Target, a pentapeptide repeat-containing protein from Oceanospirillales: MSASSLLRPLLLPVLGLTLLPNVGSGDETHRIGSCTLEPGTRCTHLAYELKYKDLKHLDLRNSDFSHTSFHGSSLDGSDLRGATLVNAEFDMGSLSGADLRGADLTDAFMSLSRMHRVDLRGATLFNVDLRYAEGAASARLEGARLCNTRLPGGELSHRDCPE

Starting design, an 84-residue minibinder: NENKEKVKKVLEEQGVDIEKLKEIEKKVQENEDLTEKEMQELDEAHDMGGEFFPELQAKKAKTKDDEREAEILGQKMVLEILRQ

Computed backbone of the complex, before any changes:
């Protein structure tokens, strides 16, 4: 009962085994201090460990970074869909091209961040001020929830306040 | 503009090495790791901008919202100086 003539389900080598490269690169989890940067991670209340870091193009879906500072950090192109970012700080850094769909950004500090082409569809933006976030006017906001929210043009919105 | 020049003068009077900070800001923009000292120097410069710009604009700051906005604008001016 031969076990292993097909080790590669994607592209079939005829002989099943010899052609798998050693592919350790790119598979490492990203760890900074006490935080492992992976989907579903919980790295809350970190005042310093994630400041001024290169956090571009990470998969951080459904993570919890509540009360964590990303001051000066780049999260460009990172996937933060469904993340909890309550009271997180993004000042002096960048979220350009990040995917924040469905994220909870309640009380997040976004001033002086770069936010070009951020996807905020379905995000919760309660108590968020976007007036001083560079490029925030290019963000996609369809379905975003707004309460006490300063939009990039200066408008204060209470459209979706709970009650 | 003239507010940016005022902030730059305050930084220089406080002994800030602006050219060194520009090099550090370039590392940030190029996603290079910073030492703890480099992070502290950047943070201190931004704090000075946020602290002193409201004082430079004292006659305009009437509410806590005005003070917060002036602090942010001071920090923004430091960012702009360092990114030149």

The site lay mostly on the target's loops. Binder residues V28, L34, M39 and L42 gathered around target Y52, while binder D43 made polar contacts with target K51, Y52 and H71. The binder's helix 4 covered a largely hydrophobic patch formed by target M92, F109, S111, L112 and Y132.

All structures and outcomes here were predicted by computation, and none was measured. Each candidate was made from the incumbent, the best design so far, and compared with it.

## Candidate 1: L34F

After L34F, the binder was predicted to hold the target more loosely than the incumbent did. This loop position touched target Y52 with either side chain, but the binder shifted, parting its Q29 from target R114 and its Q75 from target M92. The ring may have been too bulky to fit in the original pose.

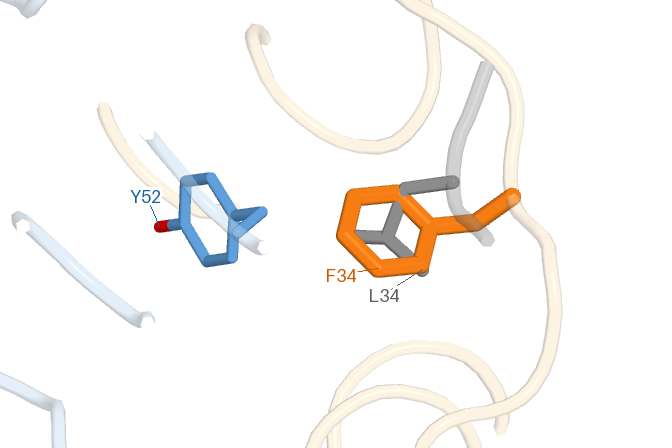
L34F beside target Y52, with the old binder laid onto the new pose, the old side chain gray, the new one orange and the target residue blue. Here and below, any dashes link polar atoms that lie close in one sampled model; only those that persist from model to model count as bonds in the text.

## Candidate 2: D43E, L79R

When D43E and L79R were introduced, predicted affinity fell sharply. On helix 3, E43 kept the salt bridge to target K51 but lost the hydrogen bonds to target Y52 and H71. On helix 4, R79 stayed against target M92 and added a hydrogen bond to the backbone of target L112. The pose moved, and binder Q29, L73 and Q75 lost contacts. Neither mutation could be blamed alone.

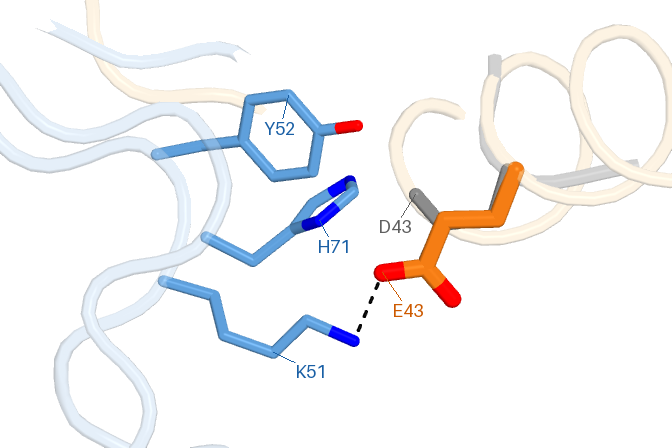
D43E with target K51, Y52 and H71.

## Candidate 3: E69Y

E69Y yielded a binder expected to grip the target far less firmly. The tyrosine, on helix 4, still hydrogen-bonded to target Y132 and also leaned on target R131. However, the binder shifted and its Q29 lost the hydrogen bond to target R114, suggesting that making room for the ring disturbed the wider interface.

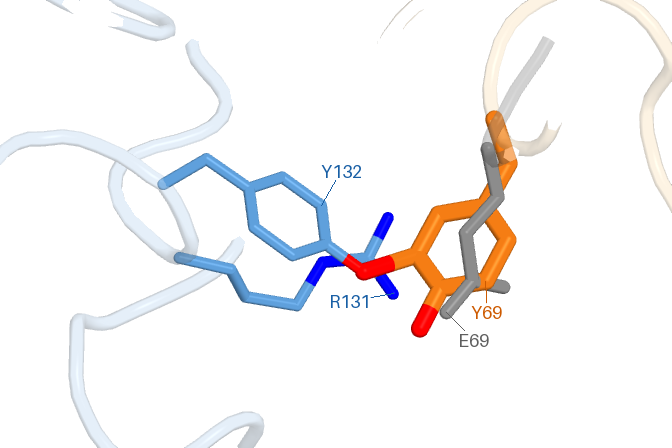
E69Y with target R131 and Y132.

## Candidate 4: L42M, D43N

Following L42M and D43N, computed affinity decreased greatly. In the incumbent, these helix 3 neighbours both met target Y52, and D43 also paired with target K51. The candidate could not be placed reliably on the target. Removing the negative charge was a plausible cause, although the methionine may have contributed.

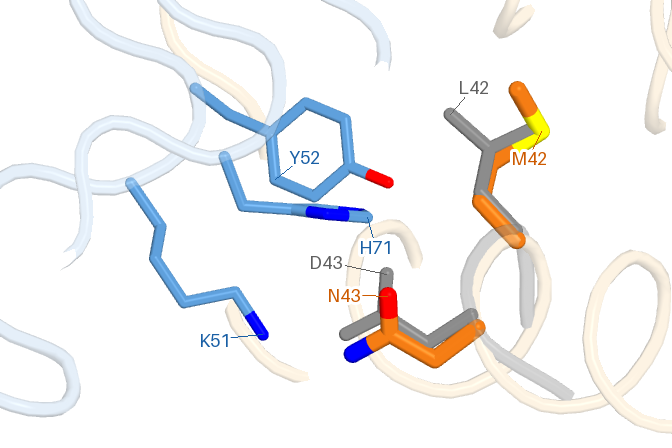
D43N and L42M laid onto the earlier pose, with target K51, Y52 and H71.

## Candidate 5: Q29E

The Q29E mutation increased the binder's predicted affinity. On helix 2, the glutamine's hydrogen bond to target R114 became a salt bridge. Glutamate has nearly the same shape as glutamine, so it probably added charge attraction without requiring any repacking. This candidate became the incumbent.

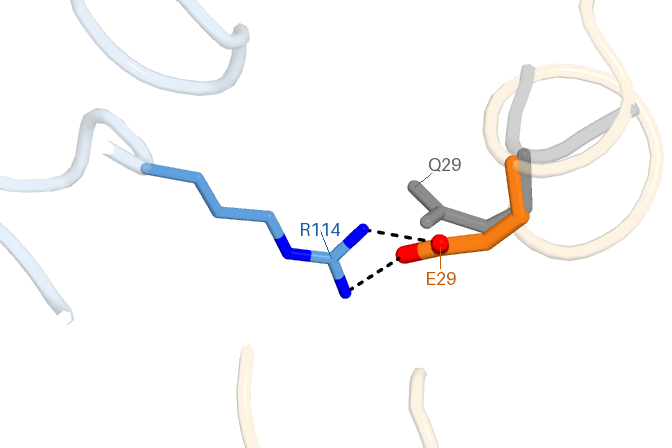
Q29E with target R114.

## Candidate 6: R68K, E69N

For the candidate carrying R68K and E69N, modelled affinity was lower than the incumbent's. On helix 4, R68 had rested on target F109, whereas K68 found no lasting partner. E69, which in this incumbent made a salt bridge to target R131 and a hydrogen bond to target Y132, gave way to an asparagine that only touched the tyrosine. Either loss could have mattered.

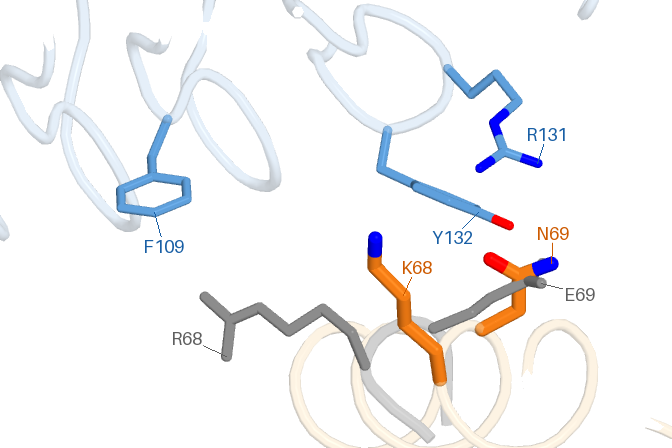
E69N and R68K with target F109, R131 and Y132.

## Candidate 7: V28L, R83Q

After V28L and R83Q, the binder was predicted to hold on much more loosely. L28, on helix 2, met target Y52 as the valine had, and Q83, on helix 4, removed a positive charge near target R114. Despite that apparent relief, binder E29 lost its salt bridge to the same arginine. A new hydrogen bond from binder N31 to target K56 evidently did not compensate.

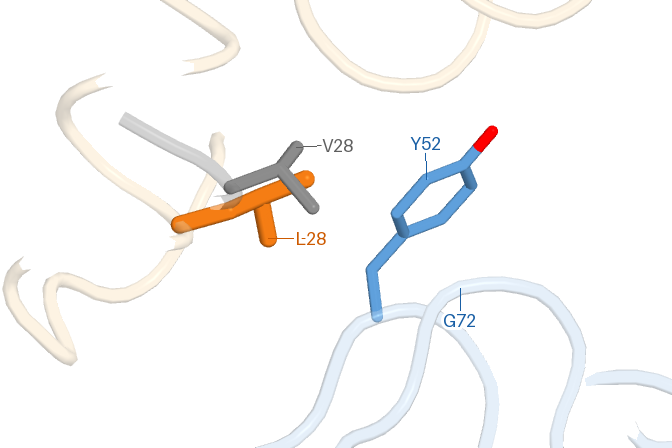
V28L with target Y52 and G72.

## Candidate 8: P54K, Q75F

When P54K and Q75F went in, predicted affinity rose. Position 54, on helix 3, had no persistent contact with the target before or after. On helix 4, Q75 had touched only target M92, while F75 reached target L112 as well. Better coverage of this hydrophobic patch was the likelier explanation, though the mutations were not tested separately. Both passed into the new incumbent.

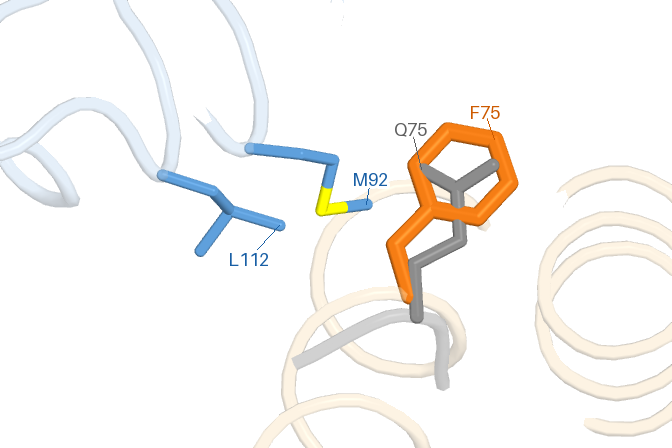
Q75F with target M92 and L112.

## Candidate 9: L34Y, I72M

L34Y with I72M yielded a far weaker predicted grip, and no dependable pose emerged. Binder L34 had lain against target Y52, and I72, on helix 4, had sat among target F109, S111, L112 and Y132. Both hydrophobic clusters were therefore altered at once, and either may have fitted its new side chain poorly.

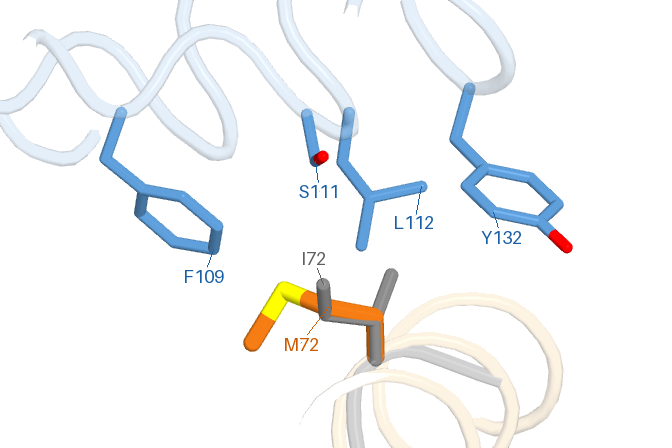
I72M laid onto the earlier pose, with target F109, S111, L112 and Y132.

## Candidate 10: D43K

Following D43K, computed affinity decreased steeply, and the binder's placement became uncertain. The aspartate had made a salt bridge to target K51 and hydrogen bonds to target Y52 and H71. A lysine side chain cannot normally accept hydrogen bonds, and here it would presumably have repelled the target's lysine too.

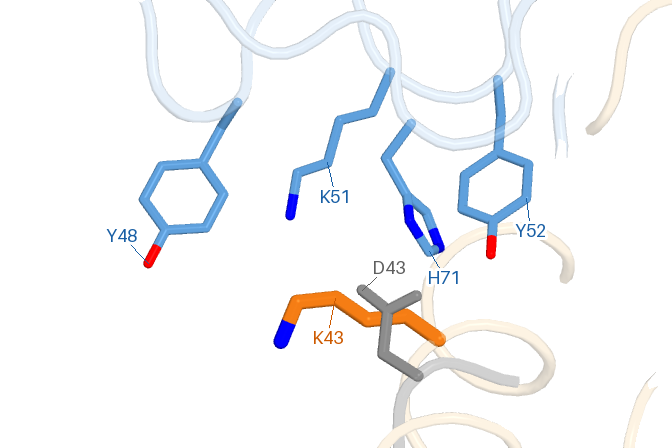
D43K with target Y48, K51, Y52 and H71.

## Candidate 11: L34Y, M39L, H46L, E69I

Together, L34Y, M39L, H46L and E69I greatly decreased predicted affinity. In the incumbent, L34 and M39 had flanked target Y52, H46 had touched target M92, and E69 had bonded to target R131 and Y132. Isoleucine could not supply those polar bonds, but with four mutations and no trustworthy pose, the cause remained open.

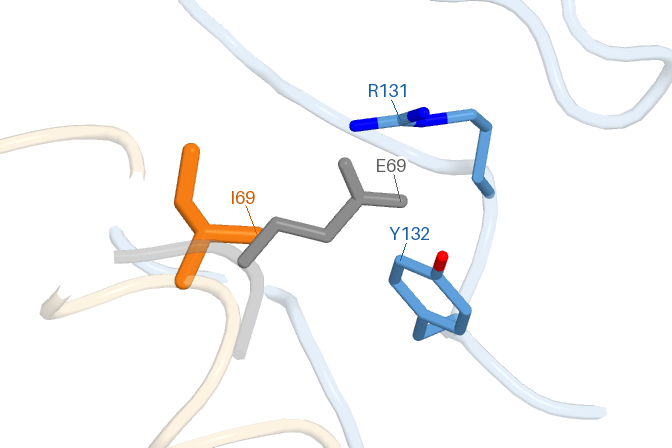
E69I laid onto the earlier pose, with target R131 and Y132.

## Candidate 12: L34F, H46I

For the candidate with L34F and H46I, modelled affinity was much lower. F34 still met target Y52, and I46, on helix 3, still met target M92, but the binder adopted a different pose. L34F had already been unfavourable alone and probably contributed again, while the share due to H46I was unknown.

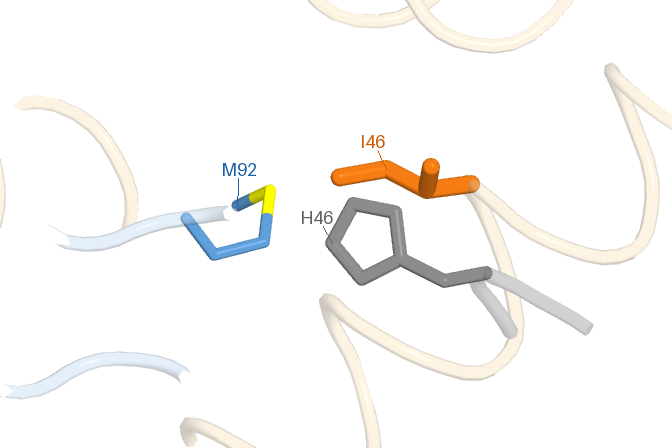
H46I with target M92.

## Candidate 13: K76E

After K76E, the binder was expected to hold the target far more loosely. Both side chains lay against target L112 from helix 4, so the contacts did not explain the result. The reversed charge or the shorter hydrocarbon stem of glutamate might have been responsible.

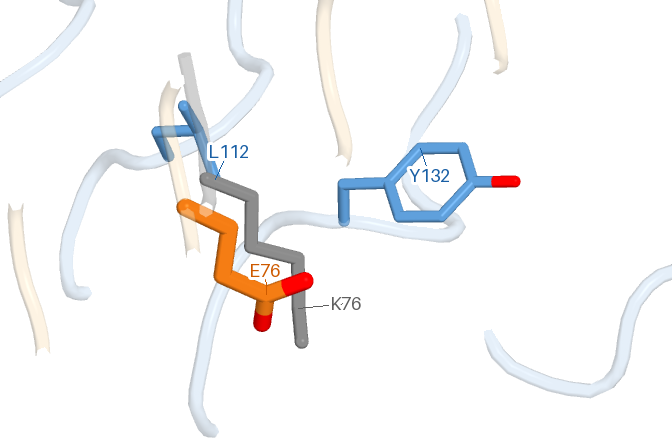
K76E with target L112 and Y132.

## Candidate 14: D43E, E69S, F75W, K76R

When D43E, E69S, F75W and K76R were introduced, predicted affinity rose. E43 retained the salt bridge to target K51 and the hydrogen bond to target Y52, though not the one to target H71. S69 hydrogen-bonded to target R131 and Y132, and binder D65 took up a salt bridge with target R131, while also coming near the like-charged target D129. The larger ring of W75 added target F109 to its contacts with target M92 and L112, and R76 remained on target L112.

Broader hydrophobic coverage and a rearranged polar network could both have helped, but no mutation was isolated. All four entered the new incumbent, including D43E, which had fared badly alongside L79R.

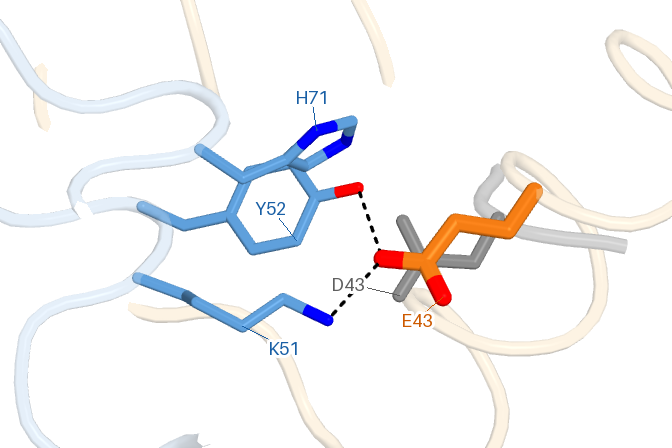
D43E with target K51, Y52 and H71.

## Candidate 15: E29Q, N31A, E32K, R68K

E29Q, N31A, E32K and R68K yielded a binder predicted to grip about as firmly as the incumbent, which was retained. Position 29 returned from a salt bridge to a hydrogen bond with target R114. In the binder's loop, A31 still touched target D54 and position 32 still only grazed target Y52, while K68 kept the contact with target F109. Given the earlier gain from Q29E, another mutation may have offset its reversal, but the contacts did not show how.

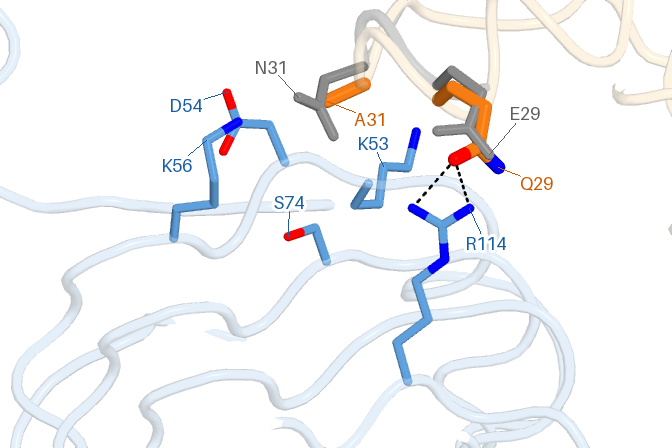
N31A and E29Q with target K53, D54, K56, S74 and R114.

## Candidate 16: E29P, L34F, D65S, L79V

Following E29P, L34F, D65S and L79V, computed affinity decreased severely, leaving no reliable pose. E29 had paired with target R114, and D65, on helix 4, with target R131 and R150; neither replacement carried a charge. Proline could also have distorted helix 2, valine offered less reach toward target M92, and L34F again added bulk by target Y52. Their effects could not be separated.

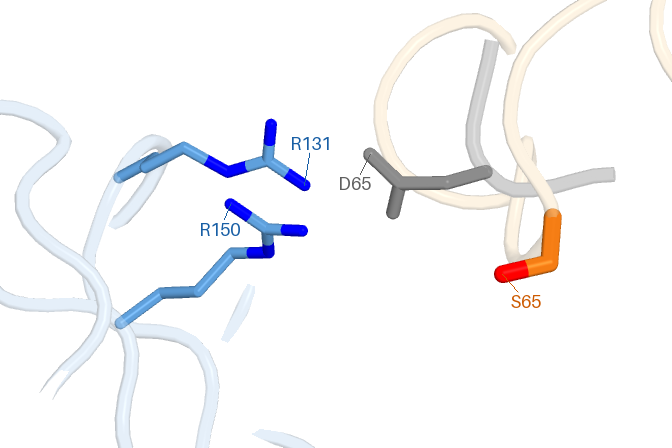
D65S laid onto the earlier pose, with target R131 and R150.

## Candidate 17: E32A, R83E

The E32A and R83E pair sharply decreased predicted affinity. E32 had only brushed target Y52, and R83 had sat near the like-charged target R114, but neither new residue engaged the target consistently. The binder shifted, separating its E29 from target R114 and its L79 from target M92. Why the pose moved was unclear from the contacts.

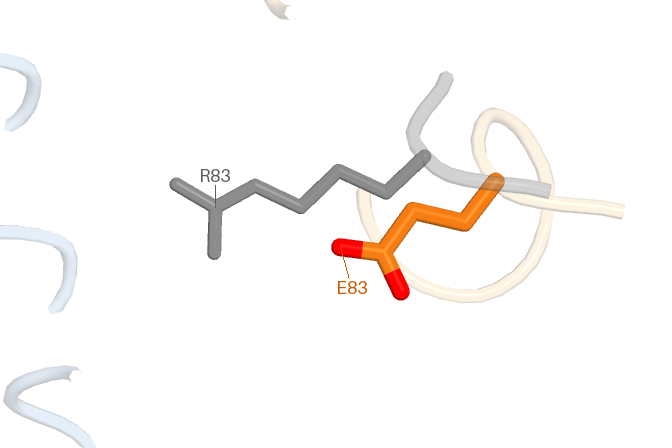
R83E with the old binder laid onto the new pose and no target residue near enough to draw.

## The final design and what the target wants

Candidate 14 was the best overall, with predicted binding far better than the starting design's. It differed from the start by Q29E, D43E, P54K, E69S, Q75W and K76R, and its interface was modelled with confidence.

Final sequence: NENKEKVKKVLEEQGVDIEKLKEIEKKVEENEDLTEKEMQELEEAHDMGGEFFKELQAKKAKTKDDERSAEILGWRMVLEILRQ

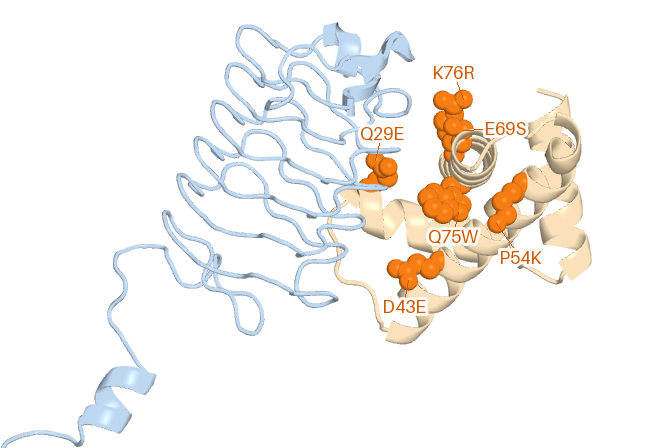
The final complex, with the target pale blue, the binder pale orange and side chains that differ from the start as orange spheres.

The predictions favoured two hydrophobic clusters. Around target Y52, the best design kept the non-aromatic V28, L34, M39 and L42. Over target M92, F109, L112 and Y132, it kept H46, I72, L73 and L79 and gained an aromatic side chain at 75, where both enlargements accompanied improvements, though always with other mutations.

Around these clusters, the predictions favoured acidic residues facing the target's basic ones: glutamate at 29 for target R114, aspartate or glutamate at 43 for target K51, and aspartate at 65 for target R131 and R150. Glutamine at 29 was tolerated in one combination. Position 69 suited glutamate, or serine with D65 supplying the salt bridge, and position 76 suited a long, positively charged side chain.

The clearest things to avoid, according to the predictions, were an aromatic ring at 34 or 69 and charge reversal at 43 or 76. Both candidates that replaced R83 also fared much worse, each with a second mutation, so an apparent repulsion was no guarantee of an easy gain. Every candidate that moved the binder lost ground, and the favoured designs added contacts while preserving the pose across both clusters.